A protein surface that mixes greasy side chains with charged ones poses an awkward problem: a binder gains by covering the nonpolar parts, but pays for every charge it strips of water and leaves without a partner. The site considered here is such a surface, formed mainly by helices and strands of a bacterial RelE/StbE replicon stabilization toxin. The binder is a nanobody of 124 residues.

Target sequence: MSKDNTHKITWTNKAQKDLRKIPINNVKQILIKIDELEHPRNKWSKKIEKLAKHQYDYRMRVGNYRVMFDLNKTAKIVHIEKIGKRDGNTY

Starting nanobody: QVQLVESGGGLVQAGGSLRLSCAASERTSIKIQSGWFRQAPGKEREFVAAIRWASGRTDYADSVKGRFTISRDNNKNTISLQMNSLKPEDTAVYYCAANPVFVDMSDPELYAHWGQGTQVTVSS

All structures and outcomes here are computed, with each effect judged by comparing predicted interfaces rather than by measurement. Residues are numbered sequentially along each chain, not by an antibody scheme. Each candidate makes one replacement in the parent, meaning the best design so far. The first parent is the starting nanobody, which the prediction cannot place on the target with confidence.

## Candidate 1: V103->A

For the V103->A variant, predicted affinity for the target falls relative to the parent. The replacement trims a branched nonpolar side chain in CDR3 to a methyl group. Neither design has a reliable placement, so contacts cannot explain the drop. V103 stays.

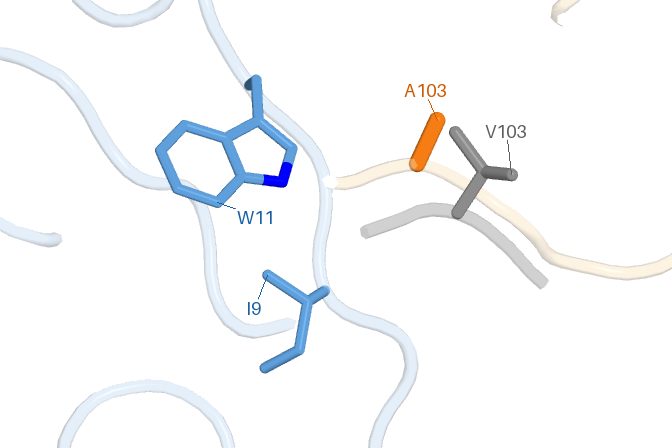
V103->A near target I9 and W11, with the old side chain in gray, the new one in orange and target residues in blue. Here and below, any dashes link polar atoms that lie close in one sampled model; the text follows the consensus of the predictions, so the two can differ.

## Candidate 2: S55->D

Evaluating S55->D suggests poorer predicted binding to the target. A small neutral hydroxyl in CDR2 becomes a negatively charged carboxylate. The binding mode is uncertain both before and after, so no particular interaction can be blamed, and serine is retained.

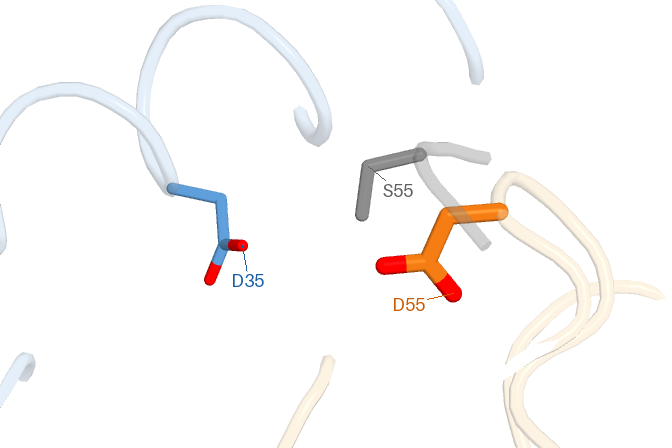
S55->D shown with target D35.

## Candidate 3: F102->L

The F102->L variant is predicted to bind the target more avidly than the parent. A defined complex now emerges, in which the new CDR3 leucine nestles against target I9, L31, I34 and D35 while its backbone forms a hydrogen bond with target W11. Leucine is smaller and more flexible than phenylalanine, and plausibly settles more easily into this largely aliphatic patch between strand and helix. This candidate becomes the parent.

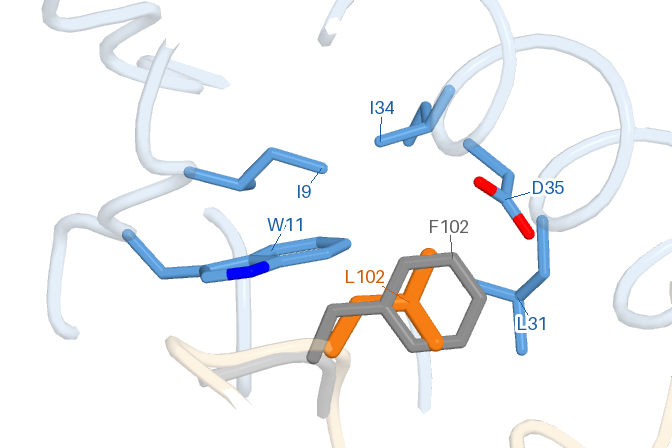
F102->L among target I9, W11, L31, I34 and D35.

## Candidate 4: P108->E

When P108->E is introduced, the modelled complex is far weaker. This CDR3 proline has no consistent contact with the target, yet with glutamate the nanobody loses its defined placement. The contacts offer no explanation, though proline restricts the backbone and may help hold the loop in shape. P108 is kept.

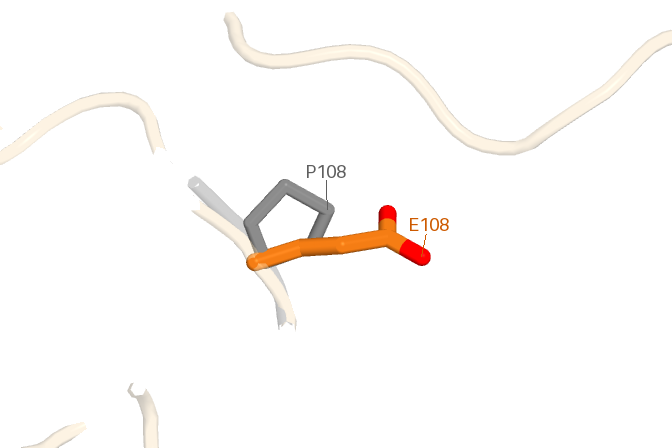
P108->E with the variant laid onto the parent's pose, where no target residue is close enough to draw.

## Candidate 5: L102->D

With L102->D, the binder is expected to bind the target much less avidly. The leucine's contacts with target I9, L31, I34 and D35 and its backbone bond to W11 give way to an unresolved binding mode. Aspartate has a similar branched shape, but it would bury a charge among nonpolar side chains and next to the like charge of target D35, which probably accounts for the loss. L102 remains.

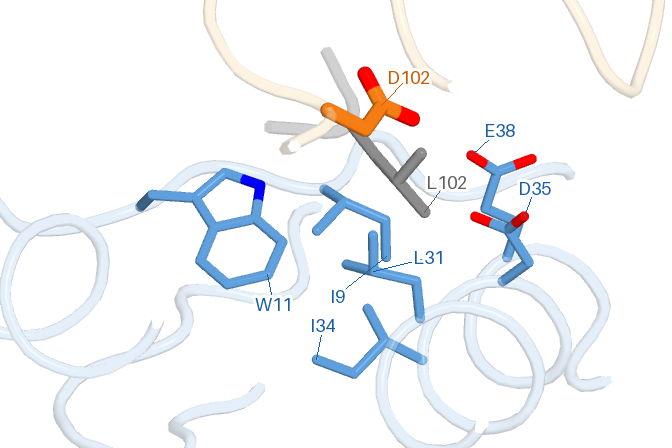
L102->D with target I9, W11, L31, I34, D35 and E38.

## Candidate 6: K31->L

For the K31->L variant, computed affinity rises sharply over the parent. Neither lysine nor leucine at this CDR1 position touches the target consistently. The new contact appears in CDR2, where binder W53 now rests against the target's own L31. The benefit therefore seems indirect: leucine may support the neighbouring loops, or removing a positive charge may ease the approach to a lysine-rich target. The new parent carries both K31->L and F102->L.

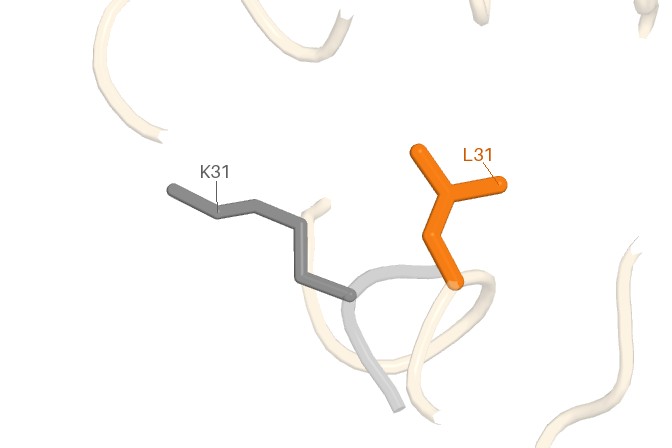
K31->L in the binder, with no target residue near enough to be drawn.

## Candidate 7: S55->Y

The prediction for S55->Y points to much poorer binding. In the parent, this serine lies against target D35 and forms a hydrogen bond with it. With tyrosine, no dependable complex is found. The hydroxyl survives, but at the far end of a large ring that may not fit so close to the target helix. Serine stays.

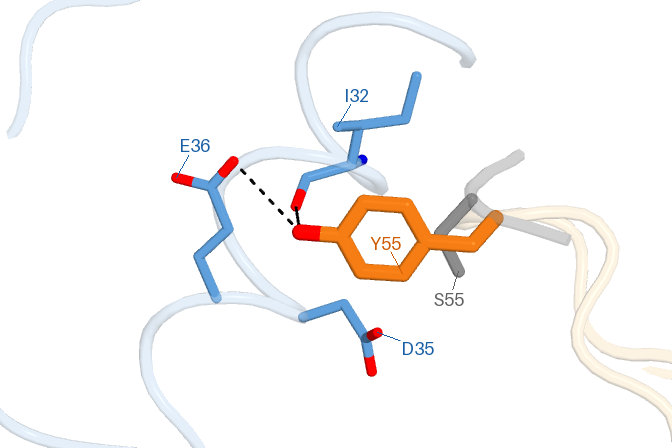
S55->Y beside target I32, D35 and E36.

## Candidate 8: L102->F

The L102->F variant, which restores the original residue in the presence of binder L31, is predicted to bind less avidly than the parent. Phenylalanine keeps the backbone hydrogen bond to target W11 and the contacts with target L31, I34 and D35, and it also leans on W11. The ring can thus be accommodated, but touching more residues does not make a better fit. As in candidate 3, the aliphatic shape seems to suit the patch better, and L102 is retained.

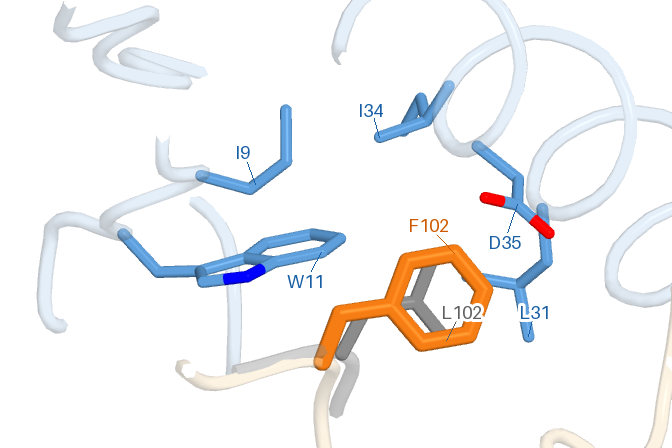
L102->F among target I9, W11, L31, I34 and D35.

## Candidate 9: S55->K

When S55->K is introduced, the predicted complex is much weaker. Serine's close, hydrogen-bonded contact with target D35 gives way to an uncertain placement. Lysine could in principle pair with that aspartate, but binder R52 and R57 are already nearby, and a long cationic chain may simply crowd them. The parent is unchanged.

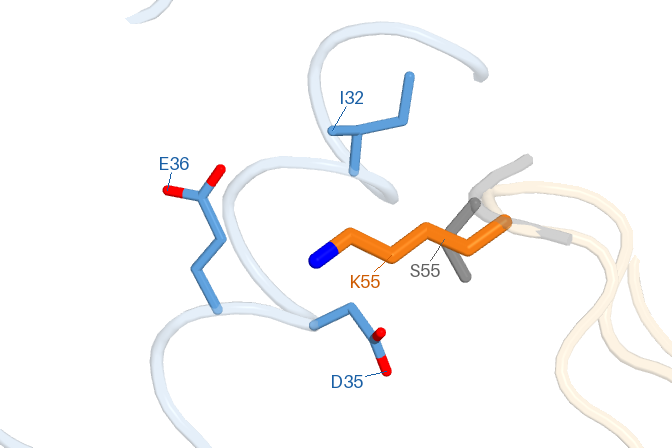
S55->K beside target I32, D35 and E36.

## Candidate 10: A54->F

With A54->F, modelling indicates that the binder holds the target far less avidly. The CDR2 alanine touches target K28 and L31, and phenylalanine extends this to I24, while binder D104 gains some packing against target K8. However, binder W53 loses its contacts with target I24, K28 and L31, the very residues the new ring covers. Phenylalanine appears to displace its neighbour and to be a poor substitute for it. A54 is kept.

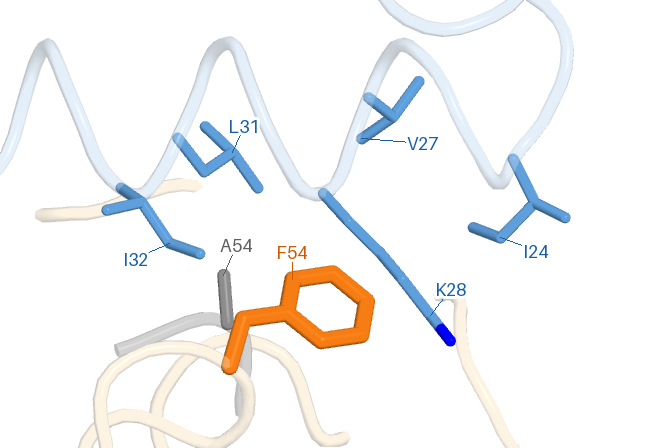
A54->F with target I24, V27, K28, L31 and I32.

## Candidate 11: D104->E

For the D104->E variant, predicted affinity stays about level with the parent. Both acids at this CDR3 position form a salt bridge with target K8, whose flexible side chain can presumably adjust to the extra methylene. With no clear gain, the parent keeps D104.

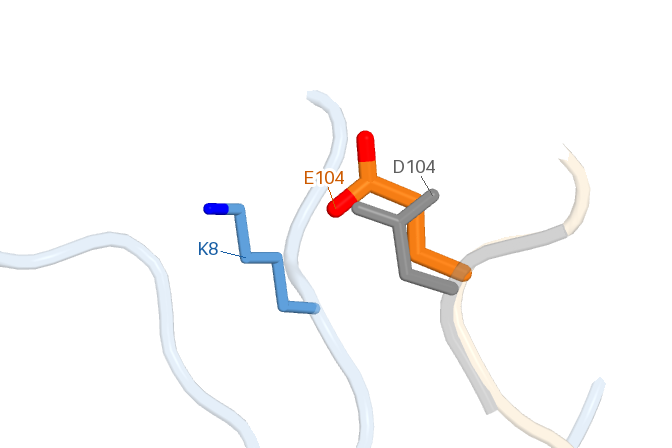
D104->E shown with target K8.

## Candidate 12: S55->T

Evaluating S55->T suggests far poorer predicted binding. Threonine retains a hydroxyl that might reach target D35 as serine's does, yet the nanobody no longer has a settled position. Its added methyl branches off next to the backbone, where it could crowd the interface or disfavour the shape of the CDR2 turn. Serine is retained.

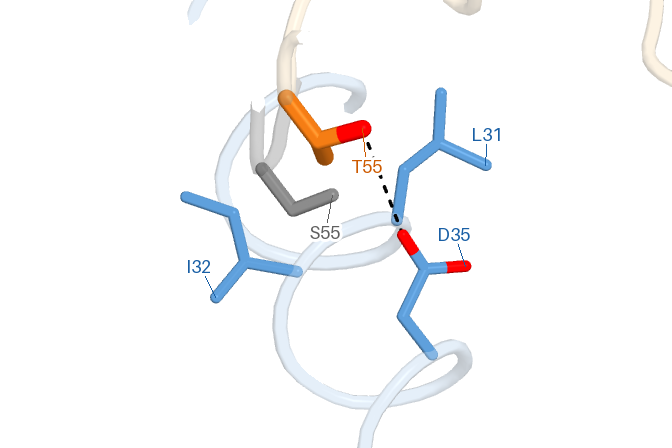
S55->T near target L31, I32 and D35.

## Candidate 13: R52->K

The R52->K variant is expected to bind much less avidly than the parent. This CDR2 arginine forms salt bridges with both target D35 and E38, whereas the lysine variant cannot be placed reliably. Charge is conserved, so geometry is the probable cause: the broad guanidinium group can span two carboxylates more readily than a shorter chain ending in one amine. R52 stays.

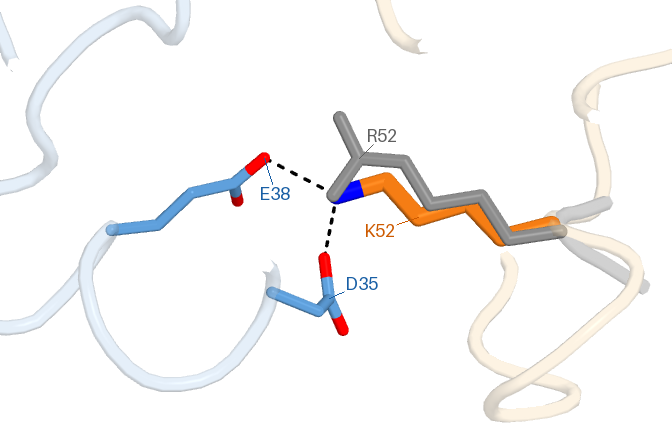
R52->K facing target D35 and E38.

## Candidate 14: V101->N

When V101->N is introduced, the computed complex is far weaker. The CDR3 valine sits against target W11 and Q16, and with asparagine the binding mode becomes uncertain. An amide is probably costly to dehydrate against a tryptophan ring and a poor replacement for nonpolar packing. V101 remains.

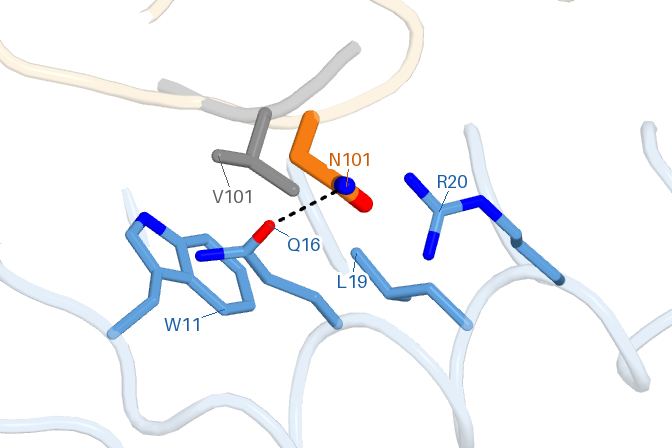
V101->N with target W11, Q16, L19 and R20.

## Candidate 15: V101->S

With V101->S, the binder may well bind the target less avidly, though the predicted drop is milder than with asparagine. Serine keeps the contact with target W11 but loses the one with Q16. A small polar residue seems easier to accommodate here, while still lacking valine's nonpolar bulk. Valine is kept.

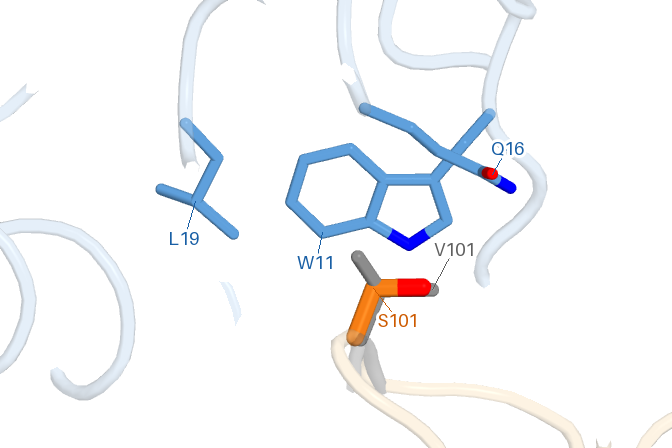
V101->S with target W11, Q16 and L19.

## Candidate 16: S55->P

For the S55->P variant, predicted affinity is about the same as the parent's. Proline still lies against target D35 but gives up the hydrogen bond, and binder A54 loses its contact with target L31. That bond is therefore apparently dispensable. Compactness and a backbone suited to the turn would better explain why serine and proline are tolerated where the other residues tried are not. The parent keeps S55.

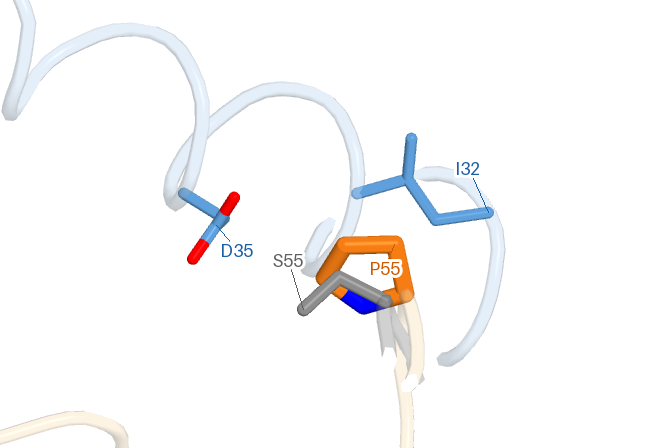
S55->P beside target I32 and D35.

## What this target asks of a binder

The best design carries K31->L/F102->L. It is predicted to bind far better than the starting nanobody, with moderate confidence in the modelled interface.

Final sequence: QVQLVESGGGLVQAGGSLRLSCAASERTSILIQSGWFRQAPGKEREFVAAIRWASGRTDYADSVKGRFTISRDNNKNTISLQMNSLKPEDTAVYYCAANPVLVDMSDPELYAHWGQGTQVTVSS

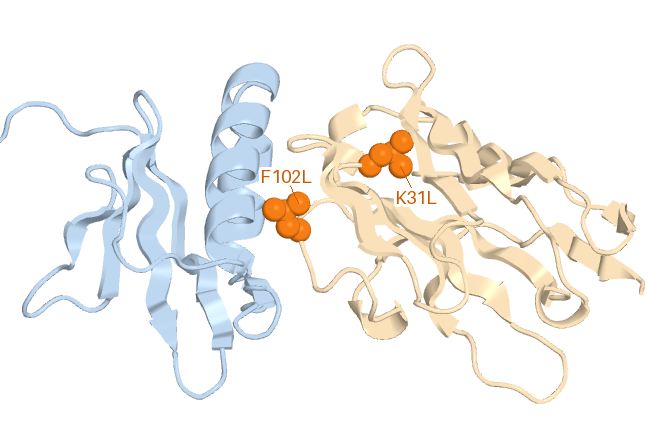
The whole final complex, with the target in pale blue, the binder in pale orange and the side chains that differ from the start as orange spheres.

The predictions favor a nonpolar centre built around target W11, L31 and I34. In CDR3, that means valine at 101 and leucine at 102, with the backbone of 102 bonded to target W11. In CDR2, W53 covers target I24, K28 and L31, and a small residue at 54 seems to leave it room. Binder I32 also touches target L31, although it was not varied.

Around that centre, the favored designs pair the target's charges. Binder R52 bridges target D35 and E38, the untested R57 also pairs with D35, and either acid at 104 serves target K8. Position 55 suits serine or proline. Away from direct contact, the predictions prefer leucine to lysine at binder position 31 and proline to glutamate at 108.

They disfavor polar residues at 101, aspartate or phenylalanine at 102, phenylalanine at 54, lysine at 52, and bulky, branched or charged side chains at 55. Aspartate at 55 and alanine at 103 also fare worse, but only the poorly placed starting design was used to test them.